# Minibinder variants against a bacterial DSBA-like thioredoxin domain-containing protein

Target, a DSBA-like thioredoxin domain-containing protein: MTTEGKTSKVKPQLRLTLFTDYICPFCYIGDLRLQQLRQEYDVLVNFRFIEIHPETPVQGTTVDTLNYSDEKWQDMMDGLMEKAEEEGVELAPVHQLANSHQALLLAEAVKKEGREIFYRLNQTLYEEYFVAGRNIGDVEVLKNIAEASGASDEVVNRAWTDPEVEYTLKMNMQMAVKAGVTGTPTFFIGQQHLTGAVSLTSLQQAAEITVS

Starting minibinder: RTHYADVDFKKMTNEELRALLANADAFLDNFFKRGFPGVPGAMPVKLTPEQQAEIKRIFKEVIREVLRER

The predicted pose of the binder on its target:
Amino acid sequence: MTTEGKTSKVKPQLRLTLFTDYICPFCYIGDLRLQQLRQEYDVLVNFRFIEIHPETPVQGTTVDTLNYSDEKWQDMMDGLMEKAEEEGVELAPVHQLANSHQALLLAEAVKKEGREIFYRLNQTLYEEYFVAGRNIGDVEVLKNIAEASGASDEVVNRAWTDPEVEYTLKMNMQMAVKAGVTGTPTFFIGQQHLTGAVSLTSLQQAAEITVS
Amino acid sequence: RTHYADVDFKKMTNEELRALLANADAFLDNFFKRGFPGVPGAMPVKLTPEQQAEIKRIFKEVIREVLRER
């Protein structure tokens, strides 16, 4: 990758907006596919964190409280498992639903630490929840994740004490409503609106149109 | 924006837009009862009553804006 301009040494910049929630397993799949897209593009993601299940108790609940019919639930899980296989990840059994509020505040605040620390936190949140089966609604779990990611104690404390962080989540949801977002993940890439954990090919096509 | 709840306001006539505006609350209440349509590879957003009210306000505002621009 050292020849001048011939071998992706200079990646085109791609800006996109992503509406996402850490308790959404398809958001994890989408994040894994964005990581692959970064092999071709300098991807700058405007993460708009939204809380897709704000009714979830602080301690969390079980997925059966989502009230999907058995058929709809099975269809969703089949699609998820297929996508996880495509990405080479083994998900913990999907039995629990965390309250994501504190995790979303943490991720929002940690953006101030810069992209390197933020992306480590972002990946660790997904892995601890979906691979290790930890409760990311638990503040002590979140503190451990933040420490492992290199976030400062000051920023972590600000996440849960600064009302501006809470306000940002509120504004993200208002933006989601205004933009017609109905589910997560939802990608806005250029003028394109992509709902769901779309394929890497779909992300590549949207990127190509936008950069051209 | 010209889309919301799978409605493309730009493809509607002025008469259709005025009818939708007059019935917006009922239309959206029915939409909220059904929930957002399932999209493969996505989890639907669960809306609070406050968020539903905000959607109703935005929906009507967008329709009014489209009508003003014509």
């Amino acid at each position: 990758m050292t020849t001048e301009g011939k071998t992706s040494k200079v990646k085109p910049q791609l800006r996109l907006t992503l509406f996402t929630d850490y308790i959404c397993p398809f958001c994890y799949i989408g994040d894994l596919r964005l990581q692959q897209l970064r092999q071709e593009y300098d991807v700058l993601v405007n993460f708009r964190f939204i809380e897709i299940h704000p009714e979830t108790p602080v301690q969390g609940t079980t997925v059966d409280t989502l009230n999907y019919s058995d058929e709809k639930w099975q269809d969703m899980m089949d699609g998820l498992m297929e996508k996880a296989e495509e990405e080479g990840v083994e998900l913990a059994p999907v039995h629990q639903l965390a309250n994501s509020h504190q995790a979303l505040l943490l991720a929002e605040a940690v953006k101030k630490e810069g992209r390197e620390i933020f992306y480590r936190l972002n990946q660790t949140l997904y892995e601890e929840y979906f691979v290790a089966g930890r409760n990311i609604g638990d503040v002590e779990v979140l503190k451990n994740i933040a420490e492992a990611s290199g976030a400062s104690d000051e920023v972590v404390n600000r996440a849960w004490t600064d009302p501006e962080v809470e306000y940002t989540l509120k504004m993200n949801m208002q933006m989601a409503v205004k933009a017609g977002v109905t589910g997560t993940p939802t990608f806005f890439i250029g003028q394109q609106h992509l709902t769901g954990a779309v394929s890497l090919t779909s992300l590549q096509q949207a990127a190509e149109i936008t950069v051209s | 924006r010209t889309h919301y709840a799978d409605v493309d306001f730009k493809k509607m006539t002025n008469e259709e837009l005025r009818a939708l505006l007059a019935n917006a609350d009922a239309f959206l209440d029915n939409f909220f009862k059904r929930g957002f349509p399932g999209v493969p590879g996505a989890m639907p957003v669960k809306l609070t009553p406050e968020q539903q009210a905000e959607i109703k306000r935005i929906f009507k505002e967008v329709i009014r804006e489209v009508l003003r621009e014509r």

All structures and binding changes here were predicted by a computational model, and none was measured.

## F31V

Predicted binding was preserved under F31V. Neither phenylalanine nor valine at this site in the binder's first helix kept a stable contact with the target, so there seemed to be little to lose. The starting design remained the reference.

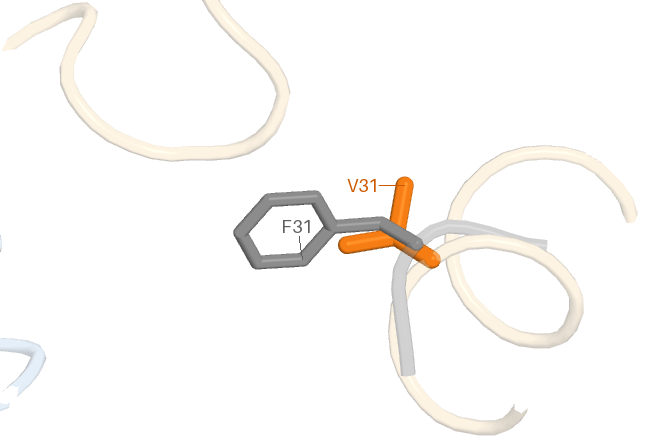
F31V, with the old side chain gray and the new one orange; target residues, blue in close-ups, were too distant to draw. Only one of the repeated predictions is pictured each time, with dashes for its possible hydrogen bonds; the text goes by what most predictions agree on, which may be fewer bonds.

## F36P and A42I

The F36P/A42I mutant was predicted to engage the target far more strongly than the reference did. In the binder's loop, A42 had only grazed the target, whereas I42 lay against target G183, T184, T195 and G196. P36 gave up most of the phenylalanine's contact with target T182. Near the binder's N-terminus, H3, Y4 and D6 picked up target H193, A179 and T182, respectively.

Isoleucine offered more nonpolar surface and proline may have stiffened the loop, but their contributions could not be separated. This mutant became the reference.

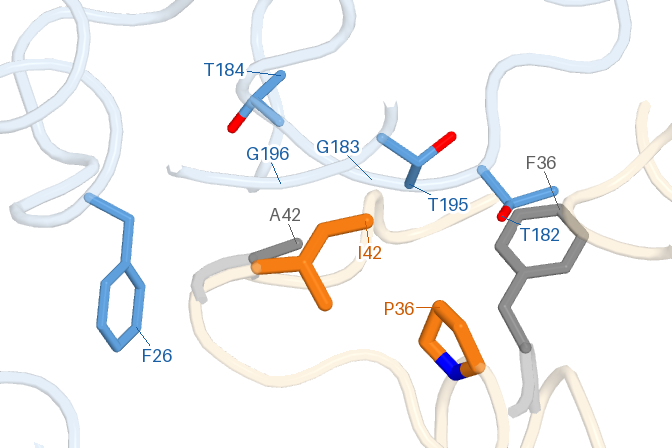
A42I and F36P with target F26, T182, G183, T184, T195 and G196.

## M43I and K46R

The M43I/K46R mutant bound far worse in the model and was dropped. Both loop positions kept their backbone hydrogen bonds, but I43 traded target P25 for F26, and R46 left target E55 for H53, L66 and Y68. Binder H3 and Y4 lost contacts too. A branched isoleucine may have fitted less well than flexible methionine, although the arginine could also have been responsible.

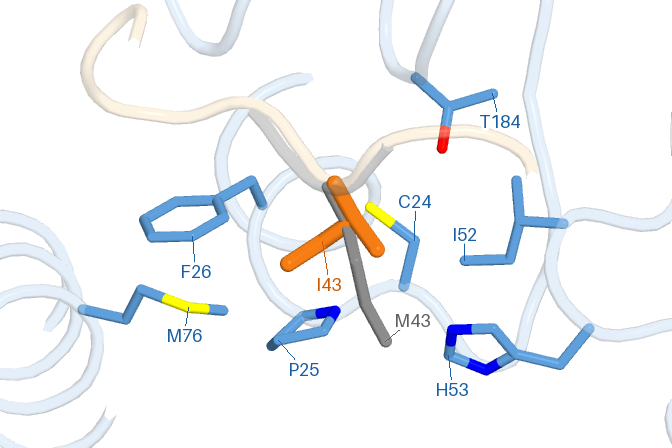
M43I among target C24, P25, F26, I52 and T184.

## I42S and E69Q

For I42S with E69Q, the computed change in binding was a decrease, so the reference stood. The small, polar serine only brushed the surface around target T184, T195 and G196 that isoleucine had covered, and binder H3 and Y4 lost contacts with target H193, V177 and A179. Position 69, in the binder's second helix, had no lasting contact either way, making serine the likelier cause.

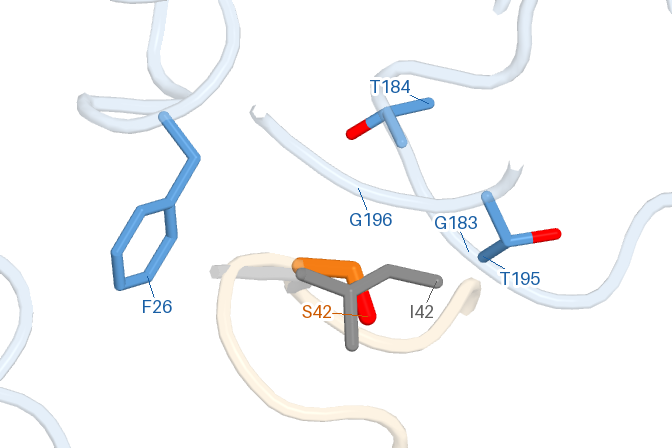
I42S with target F26, G183, T184, T195 and G196.

## I42E and Q51L

Introduced together, I42E and Q51L were a large setback for predicted binding and were not kept. Binder I42 had rested on target G183, T184, T195 and G196, and Q51, in the second helix, on target M173 and V177. The mutant could not be placed reliably, so its contacts were unknown. A charge against the uncharged surface beneath position 42 was one possible cost.

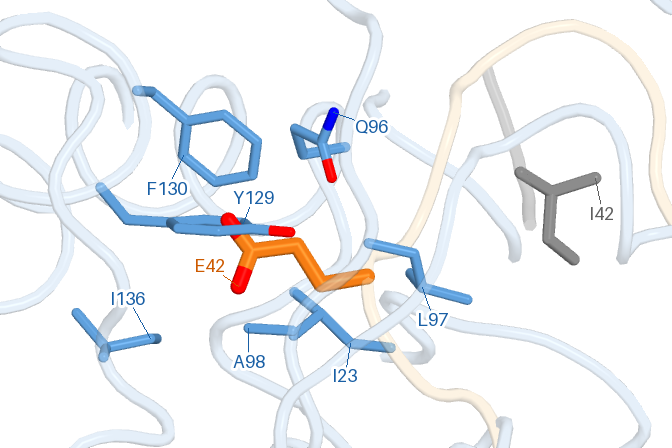
I42E, with the mutant laid onto the earlier design's pose and target I23, Q96, L97, Y129 and F130 drawn.

## L47Y

Once L47Y was made, the binder was predicted to grip the target more tightly than the reference did. The loop leucine had scarcely reached target M173. Tyrosine settled against target M173 and V177 and hydrogen-bonded to the backbone of target V181. Its ring and hydroxyl appeared to suit a hydrophobic patch bordered by accessible backbone. The swap was carried into the new reference.

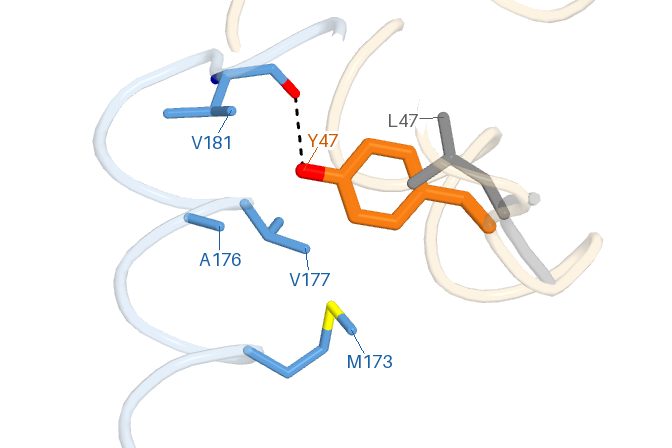
L47Y with target M173, A176, V177 and V181.

## I42A and A53E

Modelled binding stayed about the same under I42A and A53E, and the reference was unchanged. Alanine gave up the isoleucine's close fit against target G183 and T195, while position 53 in the binder's second helix stayed clear of the target. The lost packing had no evident cost, suggesting that bulk at position 42 was not essential in this background.

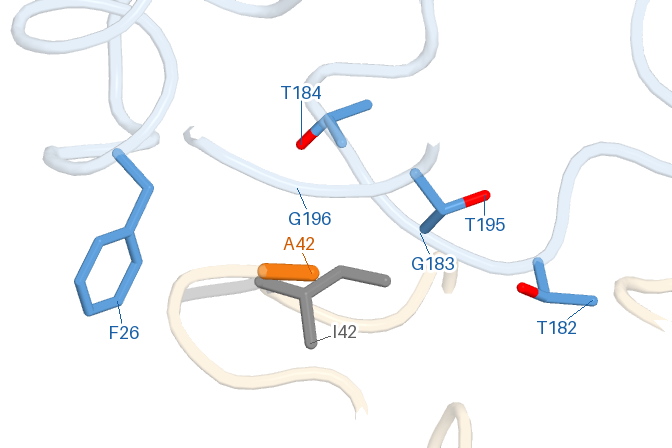
I42A with target F26, G183, T184, T195 and G196.

## I42S and Y47R

The I42S/Y47R mutant engaged the target far less strongly than the reference in the prediction, and was set aside. Arginine kept the hydrogen bond to the backbone of target V181 but not the tyrosine's packing on target M173 and V177. S42 made only glancing contacts, and binder H3 and Y4 loosened. Losing nonpolar surface at both loop sites plausibly added up.

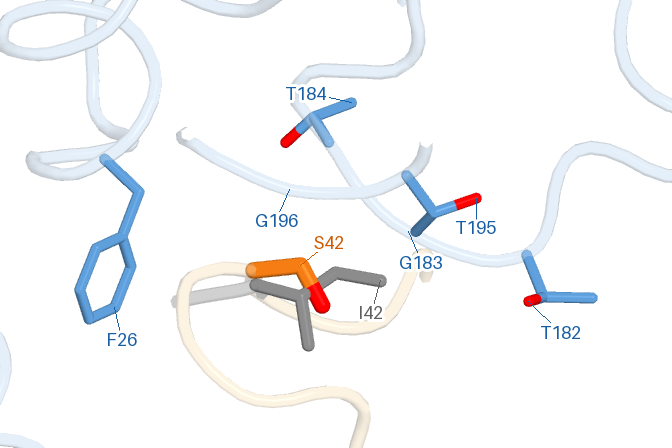
I42S with target F26, T182, G183, T184, T195 and G196.

## F31E and G41Q

The F31E/G41Q mutant was expected to bind far worse, and neither swap was kept. E31 lost the phenylalanine's faint contact with target T182. In the binder's loop, Q41 retained the backbone bond to target A197 and added packing on target F26, K83, G196 and A197, yet binder H3 and Y4 lost contacts. Making room for a side chain in place of glycine may have disturbed the fit, as may the new charge in the first helix.

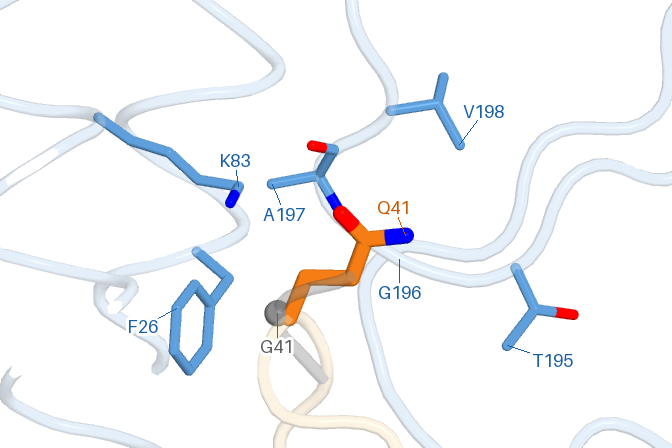
G41Q with target F26, K83, G196 and A197.

## R1W and V45F

The predicted effect of R1W with V45F was a decrease in binding, leaving the reference in place. At the binder's N-terminus, tryptophan reached target V177 and K178, where arginine had held nothing steadily. In the loop, F45 kept the valine's partners and added target I50, A176, V181 and T184. However, binder H3 stopped packing against target H193, and binder Y4 against target A179. The larger rings may have gained their contacts at the expense of more useful ones.

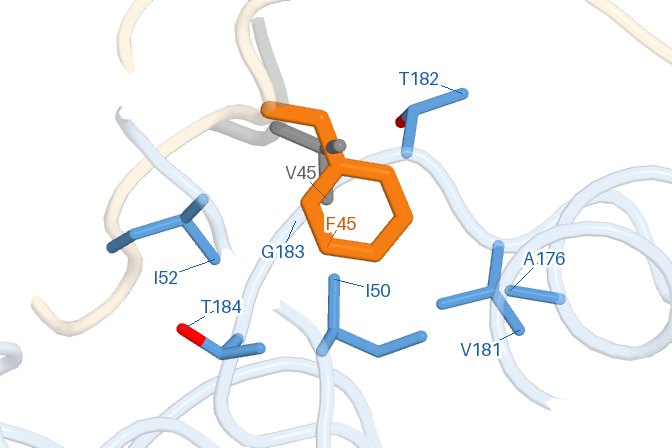
V45F among target I50, I52, A176, V181 and T182.

## H3S

On its own, H3S was a setback for modelled binding and was not adopted. This histidine near the binder's N-terminus had both packed against and hydrogen-bonded to target H193; the shorter serine did neither. Binder Y4 also lost target A179, and binder D6 lost hydrogen bonds to target H193 and T195. H3 therefore seemed to help hold the whole N-terminal segment in place.

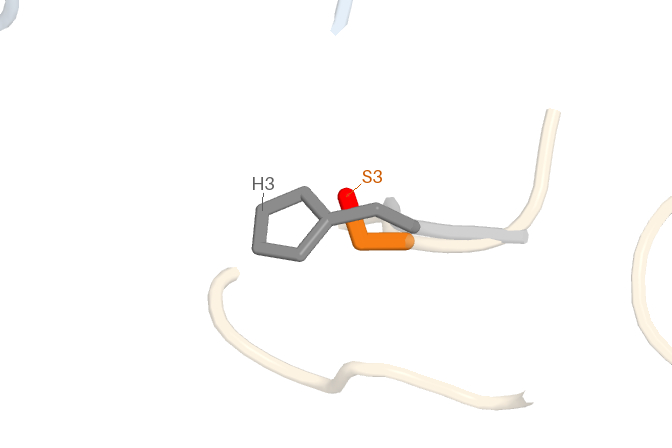
H3S, with the old binder laid onto the new pose and no target residue near enough to draw.

## A5H and P40S

With A5H and P40S made, the binder's predicted grip was about as tight as that of the reference, which was retained. H5 lost the alanine's light touch on target G180 and T182, and S40 lacked the proline's backbone bond to target A197. Binder H3, D6 and V39 also shed contacts. The contacts did not explain why these loop swaps cost so little.

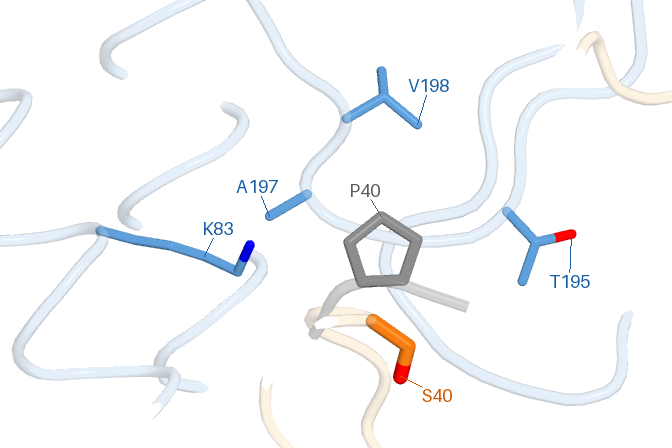
P40S with target K83, T195, A197 and V198.

## E54D and I58F

Computed binding was severely impaired under E54D and I58F, so the reference stood. In the binder's second helix, E54 had leaned on target V177, but the shorter aspartate only skimmed target Q174. Binder I58 had lightly touched target V177 and K178, whereas F58 pressed on target Q174. The whole binder shifted, and its H3 and Y4 lost contacts. Either swap could have changed how the helix sat.

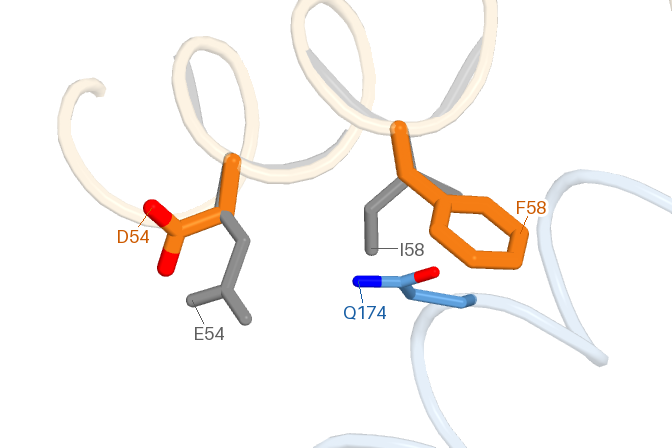
I58F and E54D with target Q174, the old binder laid onto the new pose.

## P40T and P44Q

The P40T/P44Q mutant was predicted to engage the target more strongly than the reference, and replaced it. T40 lost the backbone bond to target A197, while Q44 formed a hydrogen bond from its backbone to target Y68, which P44 had hardly touched. Binder D6, I42 and I58 gained packing on target T182, T184 and V177, respectively. Replacing proline frees a backbone amide and relaxes the chain, which may have helped the loop settle, but neither swap was tested alone.

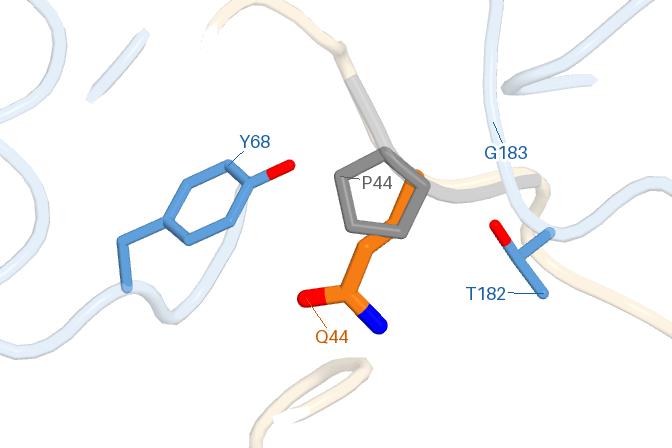
P44Q with target Y68, T182 and G183.

## F31V on the P40T/P44Q background

On this background, the F31V mutant bound better in the model and became the reference. Binder F31 had by now come to rest on target T182, and valine kept only a trace of that contact. The contacts alone did not explain the gain. Possibly the ring crowded this part of the interface, which would also fit the neutral result when it had no steady target contact.

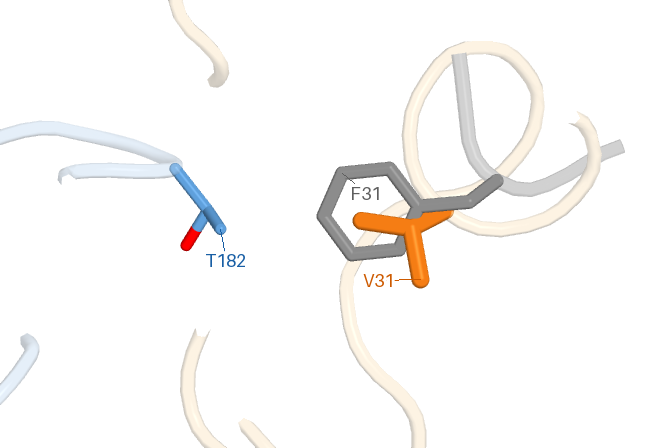
F31V beside target T182.

## M43P and Q44P

For M43P with Q44P, predicted binding decreased, and the swaps were not kept. Binder M43 had lain against target I23, C24, P25 and I52 and made a backbone bond to target T184. P43 lost these, and P44 lost the bond to target Y68. Proline has neither methionine's reach nor an amide hydrogen to donate, which probably accounted for these losses in the loop.

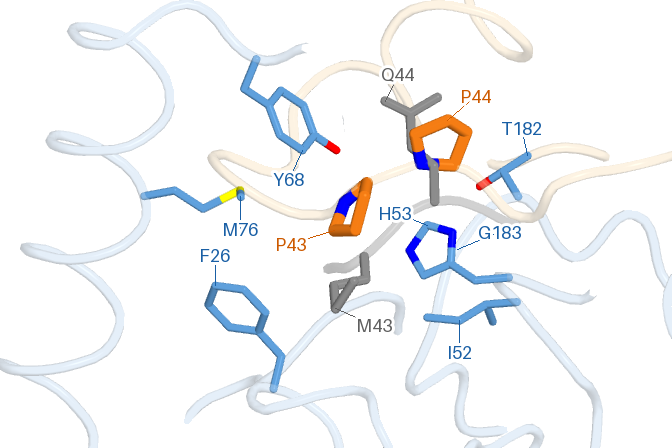
M43P and Q44P with target I52, Y68, M76, T182 and G183.

## Final design

The best design carried F31V, F36P, P40T, A42I, P44Q and L47Y. It was predicted to bind far better than the start, with a confidently modelled interface.

Final sequence: RTHYADVDFKKMTNEELRALLANADAFLDNVFKRGPPGVTGIMQVKYTPEQQAEIKRIFKEVIREVLRER

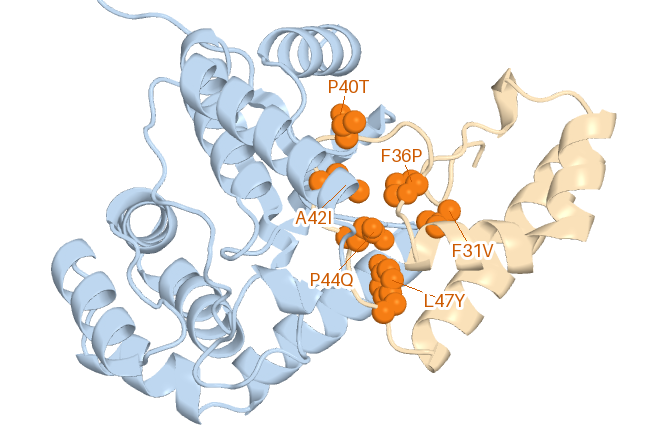
The final complex, with the target pale blue, the binder pale orange and side chains that differ from the start as orange spheres.

## What the predictions favored

The predictions favored a binder loop held by backbone hydrogen bonds, from G41, M43, Q44, V45 and K46 to target A197, T184, Y68, T182 and I52, respectively. Along it, they favored flexible, hydrophobic methionine at 43, compact valine at 45 and tyrosine at 47, covering target M173 and V177. Binder position 42 accepted isoleucine or alanine, while every mutant with serine or glutamate there fared worse.

Outside that loop, the preferred binder had histidine at 3 against target H193, supported by Y4 and D6, a second helix resting on target V177, and valine rather than phenylalanine at 31 once that site met the target.

The predictions argued against serine at binder position 3 and, less certainly because the swaps came in pairs, against glutamine at 41, isoleucine or proline at 43, proline at 44, arginine at 47, and phenylalanine at 45 or 58. New local contacts often failed to help when binder H3 and Y4 both lost theirs.